Designing a minibinder against a Sulfolobaceae conjugal transfer protein

A tryptophan sits in a loop of this Sulfolobaceae conjugal transfer protein, beside a leucine and a phenylalanine, with helices and strands completing the site. The binder is a helical protein of 81 residues. All structures and binding effects here are computed estimates that experiments would have to confirm.

Target sequence: MDNVYDYILALLKVAREENAEVTATKLQKIFFLLEKEEGVDLGLGFEPWLFGPYSKLLQDHINALIDLGTVDVEEEEVKDVVSGMTIGIKRKYVVTDNAKIANVKEDVIQFFKAWVTKSREEILTYVYRRYPDYTSFSVIRDKLTSSPP

Starting binder: MKEAAEIYLDLLRREYKEQGDPTGLTKAAIRATEELLNGEITPDEALEIVLKALNKASEDKEFKEVMAEEFKKVFDFIKKQ

In silico complex, binder last:
């Protein structure tokens, strides 16, 4: 069983080298695709959620890295150009100098390079089209049908 | 309708907390769903609000088409409940 921490740090290192952002959404979707399309079994247990697949276990791993100081999280308010009001919050992960990057196979590195350089919107579009069972409609329907009155 | 909207609102709030909201779309959906649950607007009106926010959130045509379809499925399901 491969180490989830090593894969997270590898993705973040690749992102730094490619001058690409890893937002919370991109992290989740890229790791979902890693398990579905690259054949890497990390046991993350992705479930349907609002903007596609989500793994609480993956989130717990990134939170642990943040607690250790291995990963920094940067939050930015996104403001409407006209009104100046906050319309969104971007959460970005960055690997720090404290991180030791373990070896991850070259095919995974190339997979990360291909996906991390895509926009959040491109990744979400791909996931929504390819994996429609992981969307918010599926969650709502399933909760109402799997928890009968 | 109320139960489905409450489930959706819970998912929206957890997404906002856990993943952030880089475009403001999640926050707009939260507000629209809250107004729907308060009886202030209909599901069709909530969908219109969210679609306007989606149009402002992105210029990516393909993303907007996919997300609009998803929002329509959600609010149509809520409406039928």
């Amino acid at each position: 069983m491969d180490n989830v921490y090593d894969y997270i740090l590898a993705l973040l290192k690749v992102a730094r080298e490619e001058n690409a952002e890893v937002t919370a959404t991109k992290l989740q979707k890229i790791f979902f695709l890693l398990e579905k399309e690259e054949g890497v079994d990390l046991g993350l247990g992705f479930e349907p959620w609002l903007f596609g697949p989500y793994s609480k276990l993956l989130q717990d791993h990134i939170n642990a890295l943040i607690d250790l100081g291995t990963v920094d999280v940067e939050e930015e308010e996104v403001k409407d150009v006209v009104s100046g009001m906050t319309i969104g919050i971007k959460r970005k992960y960055v690997v720090t100098d404290n991180a030791k990057i373990a070896n991850v196979k070259e095919d995974v590195i190339q997979f990360f390079k291909a996906w991390v350089t895509k926009s959040r919107e491109e990744i979400l579009t791909y996931v929504y089209r390819r994996y429609p069972d992981y969307t918010s409609f599926s969650v709502i329907r399933d909760k109402l049908t799997s928890s009968p009155p | 309708m109320k139960e489905a909207a409450e489930i959706y609102l819970d998912l929206l709030r957890r997404e906002y907390k856990e993943q952030g909201d880089p475009t403001g779309l999640t926050k707009a959906a939260i507000r629209a769903t809250e107004e729907l649950l308060n009886g202030e607007i209909t599901p069709d009106e909530a969908l219109e609000i969210v679609l306007k926010a989606l149009n402002k959130a992105s210029e990516d045509k393909e993303f907007k088409e996919v997300m609009a379809e998803e929002f329509k499925k959600v609010f149509d399901f809520i409406k039928k409940q």

1. Is the binder predicted to bind more strongly with aspartate in place of both Thr23 and Glu70? Yes, it appears to. Thr23 only grazes the target, whereas Asp23 forms a salt bridge with its Arg120. The shorter Asp70 lets go of the target's Thr135 but still hydrogen-bonds to Ser136 and the Phe137 backbone. Either mutation could be responsible, and both are carried forward.

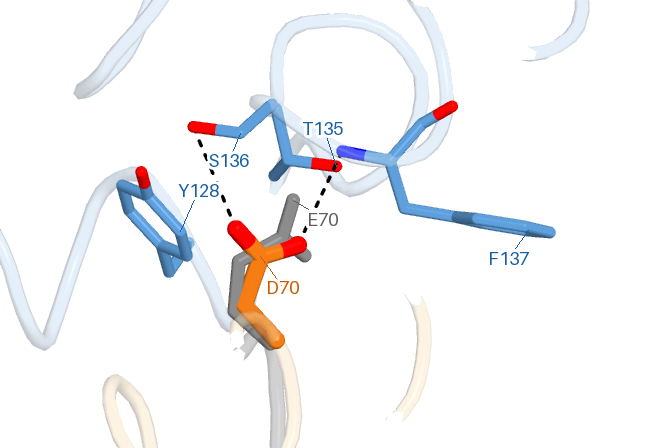
Aspartate in place of Glu70 near the target's Tyr128, Thr135, Ser136 and Phe137, with the old side chain gray, the new one orange and target residues blue. Each close-up shows one of several predicted models, with close polar atoms joined by dashes; the text goes by what most predictions agree on, which may be fewer bonds.

2. Is the interaction likely to be reinforced by glutamine in place of Lys56 and tryptophan in place of Phe63? No, it is likely undermined. Neither residue at 56 keeps steady contact with the target, and Trp63 rests on the target's Glu121 and Leu124 just as phenylalanine does. The larger ring may fit less comfortably, but the contacts leave the cause open.

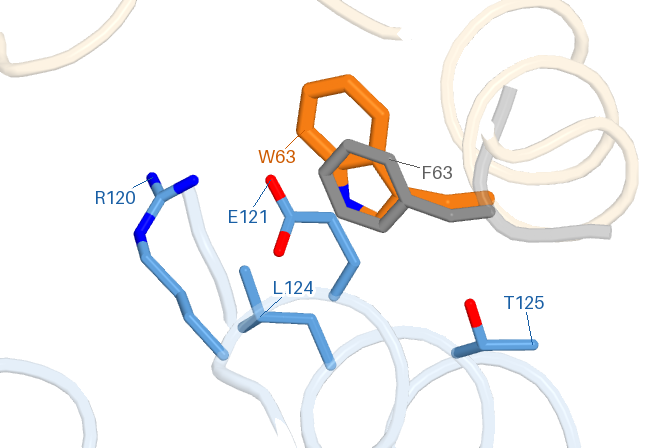
Tryptophan in place of Phe63, with the target's Arg120, Glu121, Leu124 and Thr125.

3. Would the candidate with asparagine in place of Glu62 bind better or worse than the best design so far? Neither; the prediction is about the same. A salt bridge with the target's Arg129 becomes a hydrogen bond, suggesting that a neutral polar partner suffices here. Glu62 stays.

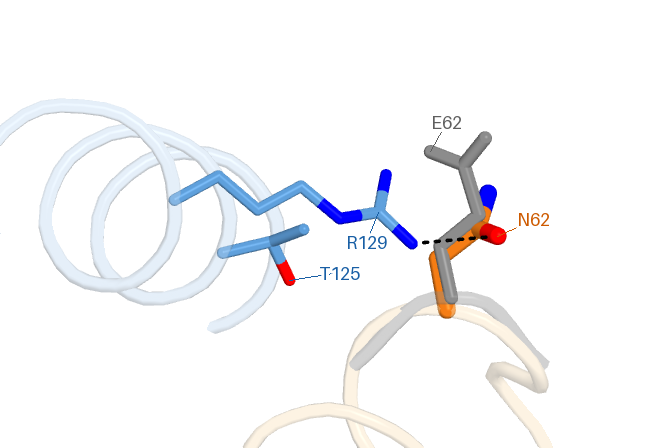
Asparagine in place of Glu62, with the target's Thr125 and Arg129.

4. Is stronger binding predicted with methionine in place of Glu15 and leucine in place of Thr26? No, it appears comparable. Met15 trades a hydrogen bond to the target's Trp49 for packing against it, and Leu26 leans on the target's Phe51, which threonine only brushes. The added nonpolar contact may just offset the lost bond. Neither mutation is kept.

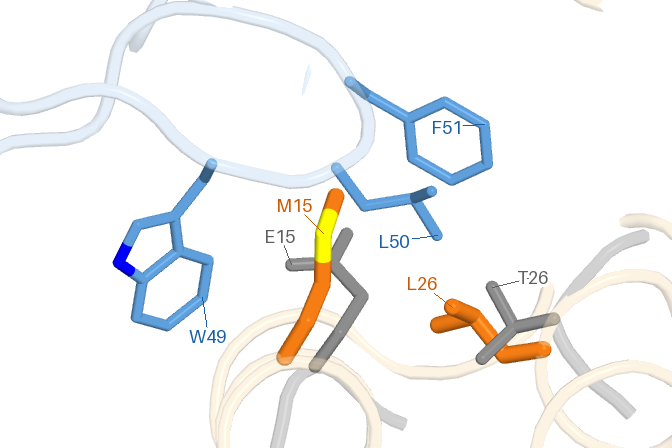
Methionine in place of Glu15 and leucine in place of Thr26, with the target's Trp49, Leu50 and Phe51.

5. Are asparagine in place of Arg14 and leucine in place of Gln81 likely to reinforce the interaction? No, they likely undermine it. Asn14 still meets the target's Trp49, but the terminal Leu81 largely slips off the target's Leu144. Asparagine also offers an aromatic ring less surface than arginine does, so either mutation could be at fault.

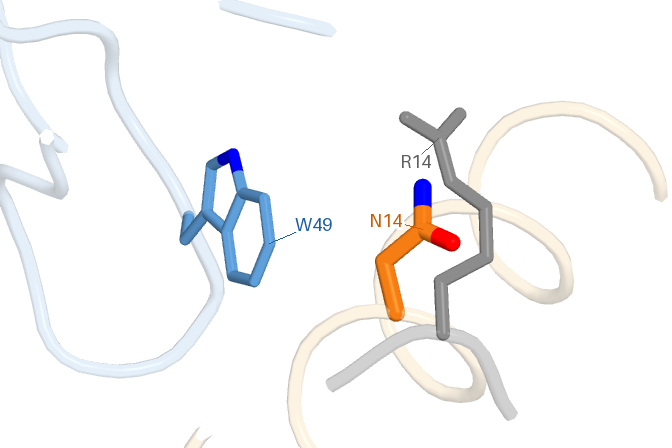
Asparagine in place of Arg14, with the target's Trp49.

6. Would the candidate with isoleucine in place of Glu15 and arginine in place of Glu18 bind the target better or worse than the best design so far? Far worse, by prediction. Glu15 ordinarily hydrogen-bonds to the target's Trp49, while Glu18 lies at the fringe of its Tyr54 and Arg91. This candidate cannot be placed reliably on the target, so there are no new contacts to interpret.

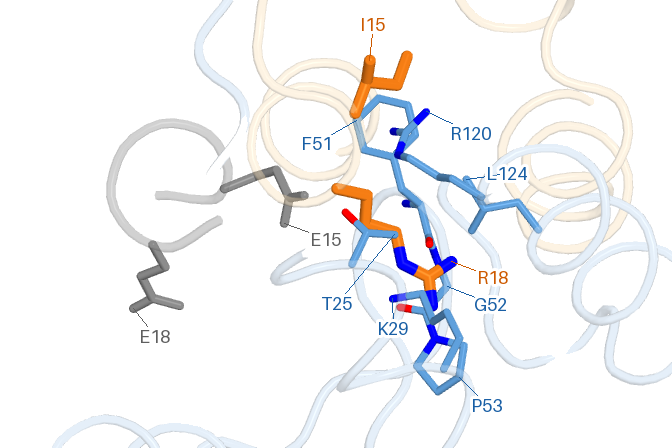
Isoleucine in place of Glu15 and arginine in place of Glu18, laid onto the earlier design's pose, with target residues including Thr25, Lys29 and Phe51.

7. Is the candidate with asparagine in place of Asp21 and leucine in place of Ala57 predicted to bind more strongly? No, it appears weaker. Loop residue 21 keeps its backbone hydrogen bond with the target's Ile89, and Leu57, like alanine, scarcely reaches the target. The binder's Leu11 loses contact with the target's Leu50 and Lys143, possibly through an indirect shift.

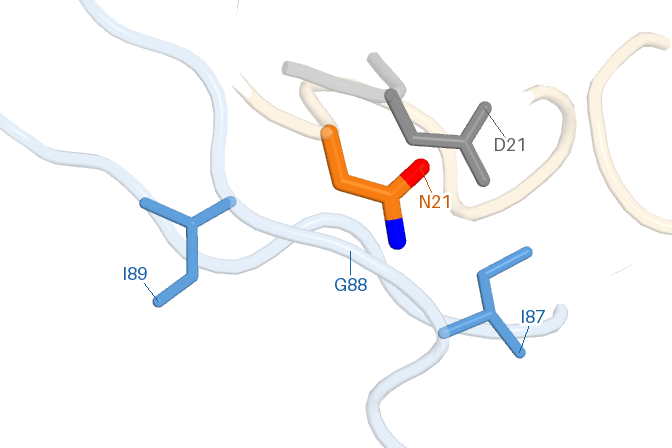
Asparagine in place of Asp21, with the target's Ile87, Gly88 and Ile89.

8. Is the interaction likely to be reinforced by leucine in place of Thr26 alone? No, it is likely left as is. Leucine again settles against the target's Phe51, but the binder's Glu15 and Gln19 lose hydrogen bonds to the target's Trp49 and Gln59. A gain in one place may be cancelled elsewhere, and Thr26 stays.

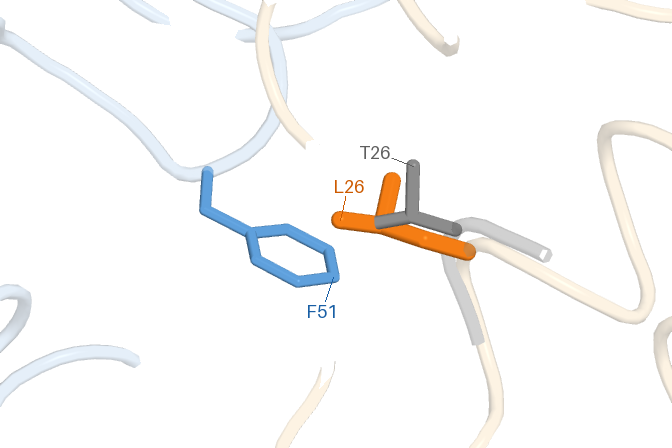
Leucine in place of Thr26, with the target's Phe51.

9. Would the candidate with glycine in place of Leu11 bind better or worse than the best design so far? Better, according to the prediction. Leucine contacts the target's Trp49, Leu50 and Lys143, while glycine only skims Leu50. However, the binder's Ile7, Leu12 and Glu15 gain packing on the target's Ile140, Phe51 and Trp49, respectively. Glycine usually destabilizes helices, but here removing bulk may let the first helix seat better. Gly11 is carried forward.

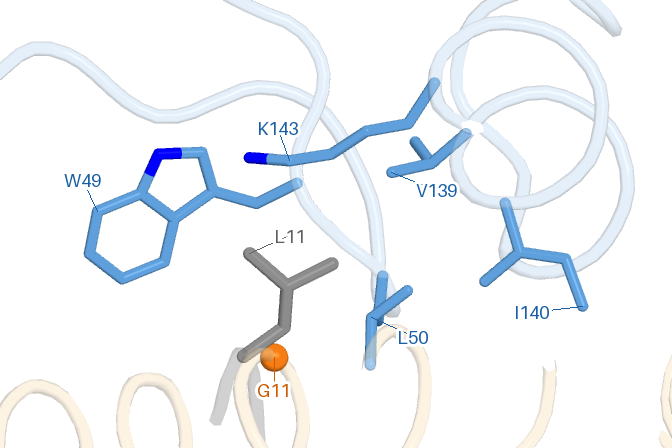
Glycine in place of Leu11, with the target's Trp49, Leu50, Val139, Ile140 and Lys143.

10. Is tryptophan in place of Glu15 predicted to strengthen binding? No, binding appears much weaker. In the best design so far, Glu15 hydrogen-bonds to the backbone of the target's Leu50 and Phe51. Tryptophan packs on the same loop without those bonds, and its bulk may explain why the binder's Leu12 leaves Phe51.

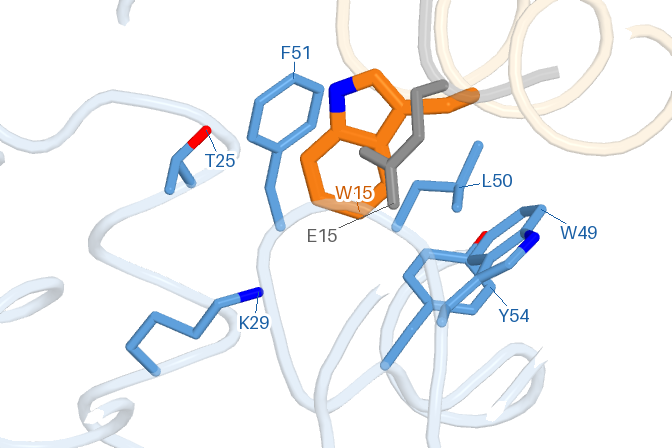
Tryptophan in place of Glu15, with target residues including Trp49, Leu50, Phe51 and Tyr54.

11. Is leucine in place of Glu15 likely to reinforce the interaction? No, it likely undermines it. Leucine covers the target's Trp49, Leu50 and Phe51, but its side chain cannot hydrogen-bond to their backbone. Methionine was tolerated here earlier, so the need for glutamate may depend on the fit that comes with Gly11.

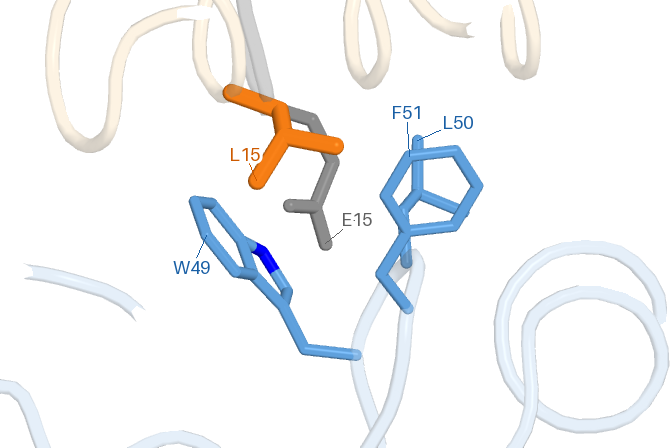
Leucine in place of Glu15, with the target's Trp49, Leu50 and Phe51.

12. With lysine in place of Glu3 and aspartate in place of Glu62, would the candidate bind the target better or worse than the best design so far? Much worse, the prediction says. Lys3 still touches the target's Leu144, and Asp62 retains the salt bridge with its Arg129, so these contacts explain little. The binder's Glu15 loses its hold on the target's Leu50, but neither mutation can be singled out.

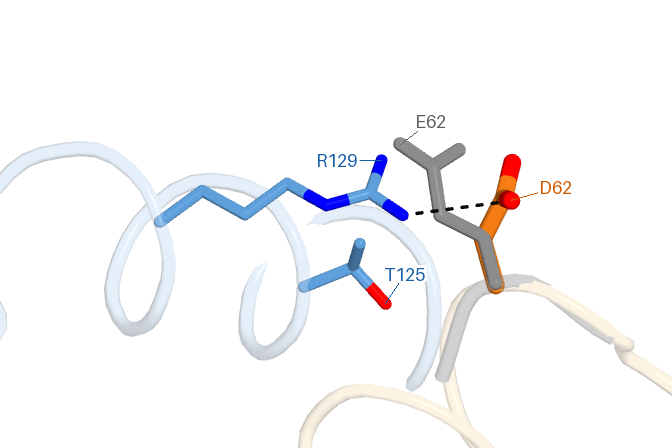
Aspartate in place of Glu62, with the target's Thr125 and Arg129.

13. Is the candidate with alanine in place of Phe77 predicted to bind more strongly? No, it appears to bind more weakly. In the binder's last helix, Phe77 spreads across the target's Phe137, Ile140, Arg141 and Leu144. Alanine hardly reaches even Phe137, probably leaving this largely hydrophobic surface uncovered.

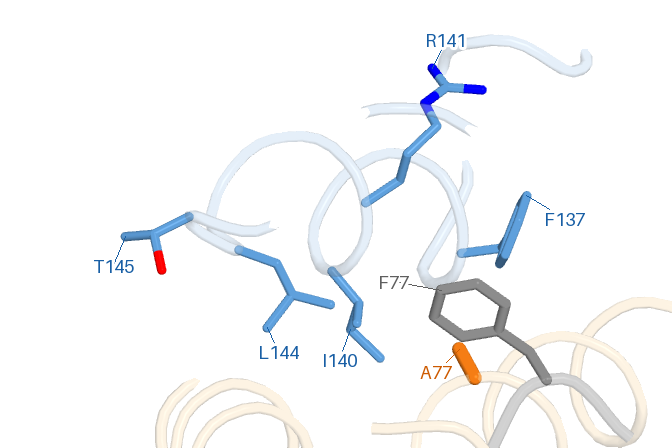
Alanine in place of Phe77, with the target's Phe137, Ile140, Arg141, Leu144 and Thr145.

14. Are lysine in place of Arg14 and arginine in place of Lys73 likely to reinforce the interaction? No, they likely undermine it severely. Both keep their charge and their target partners, Trp49 and Phe137 respectively. The binder's Leu12 leaves the target's Phe51, and Glu15 loses its bond to the target's Leu50 backbone, though why such conservative mutations cost so much is unclear.

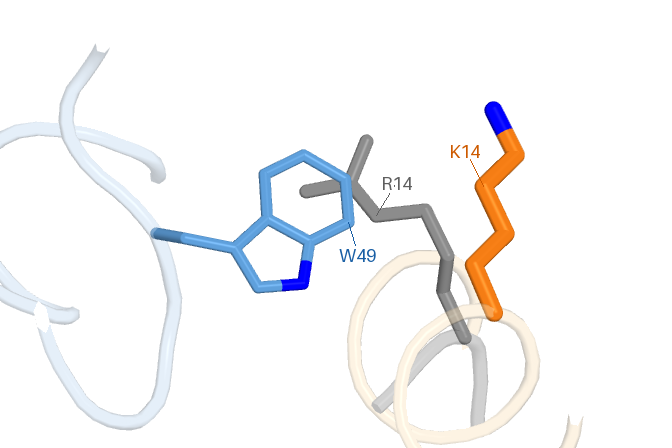
Lysine in place of Arg14, with the target's Trp49.

15. Would the candidate with arginine in place of Asp21 and lysine in place of Asp60 bind better or worse than the best design so far? Better, as modelled. Asp21 has by now only a glancing contact with the target, and Arg21 restores the backbone hydrogen bond to its Ile89. Lys60 removes a negative charge beside the target's Glu121 and hydrogen-bonds to its Ser119, plausibly a better match. Both are carried forward.

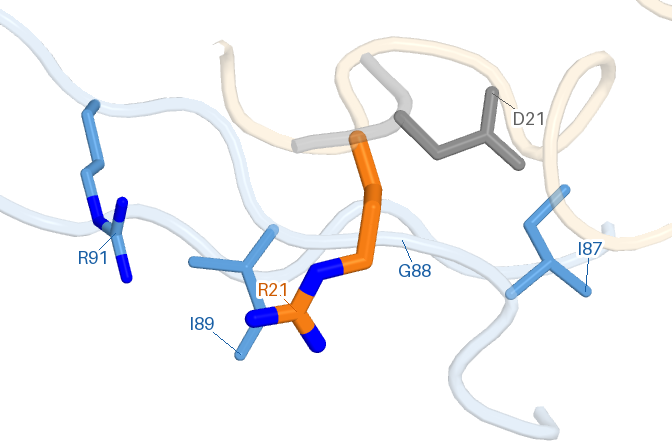
Arginine in place of Asp21, with the target's Ile87, Gly88, Ile89 and Arg91.

16. Is stronger binding predicted with aspartate back in place of Arg21? No, it appears far weaker. With Lys60 unchanged, this isolates the value of Arg21. The backbone bond to the target's Ile89 survives, so it cannot explain the difference. The binder's Leu12 and Glu15 lose contacts with the target's tryptophan loop, hinting at a wider shift.

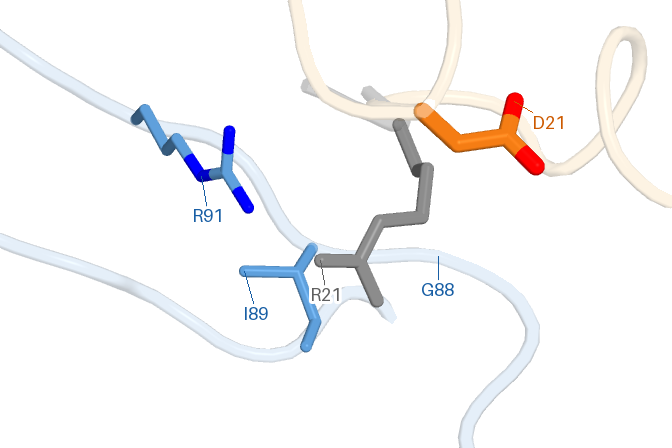
Aspartate in place of Arg21, with the target's Gly88, Ile89 and Arg91.

17. Is the interaction likely to be reinforced by tyrosine in place of Arg14 and glycine in place of Glu15? No, it is likely undermined badly. Tyr14 stays on the target's Trp49 and removes a positive charge near its Lys143, but Gly15 gives up glutamate's packing and hydrogen bonds. That loss is a plausible cause, although the mutations are not separated.

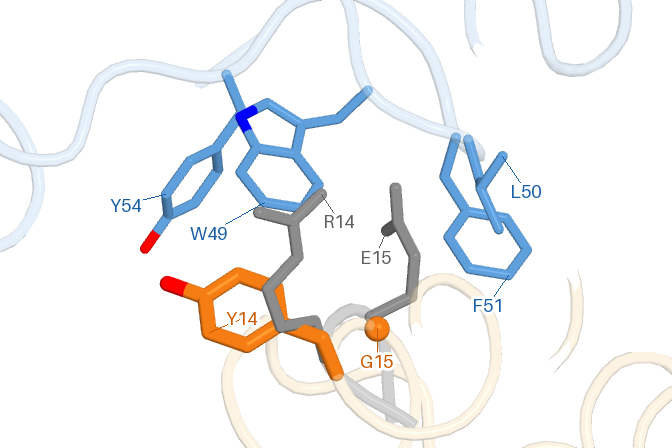
Glycine in place of Glu15 and tyrosine in place of Arg14, with the target's Trp49, Leu50, Phe51 and Tyr54.

The best design overall is candidate 15, carrying Gly11, Arg21, Asp23, Lys60 and Asp70. It is predicted to bind far better than the starting design, with a confidently modelled interface.

Final binder: MKEAAEIYLDGLRREYKEQGRPDGLTKAAIRATEELLNGEITPDEALEIVLKALNKASEKKEFKEVMAEDFKKVFDFIKKQ

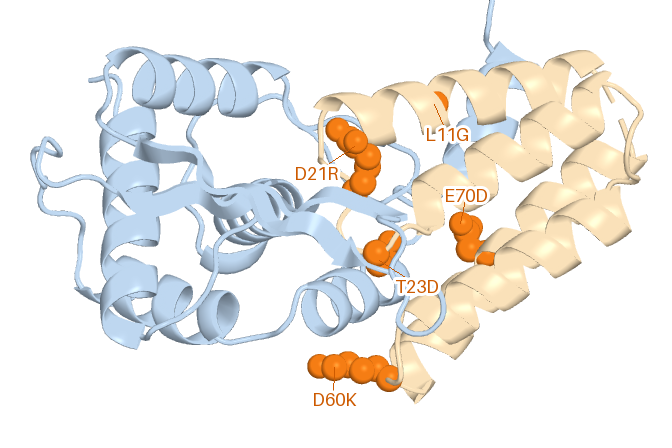
The final complex, with the target pale blue, the binder pale orange and side chains that differ from the start as orange spheres.

What does this target want from a binder? At its Trp49, Leu50 and Phe51 loop, the predictions favor glutamate at binder position 15 for backbone hydrogen bonds, Leu12 for packing and glycine over leucine at 11. Along the target's helix from Phe137 to Leu144, they favor hydrophobic cover, particularly from the binder's Phe77, alongside Ile7 and Val74.

In the binder's loops, they favor arginine at 21. Each as part of a pair, they also favor Asp23 opposite the target's Arg120, Lys60 beside its Glu121 and Asp70 at its Ser136. Binder position 62 accepts glutamate or asparagine facing the target's Arg129.

The predictions argue against leucine or tryptophan at 15, alanine at 77 and a return to aspartate at 21. Arg14 is also worth keeping, since every replacement fares worse, though always alongside another mutation.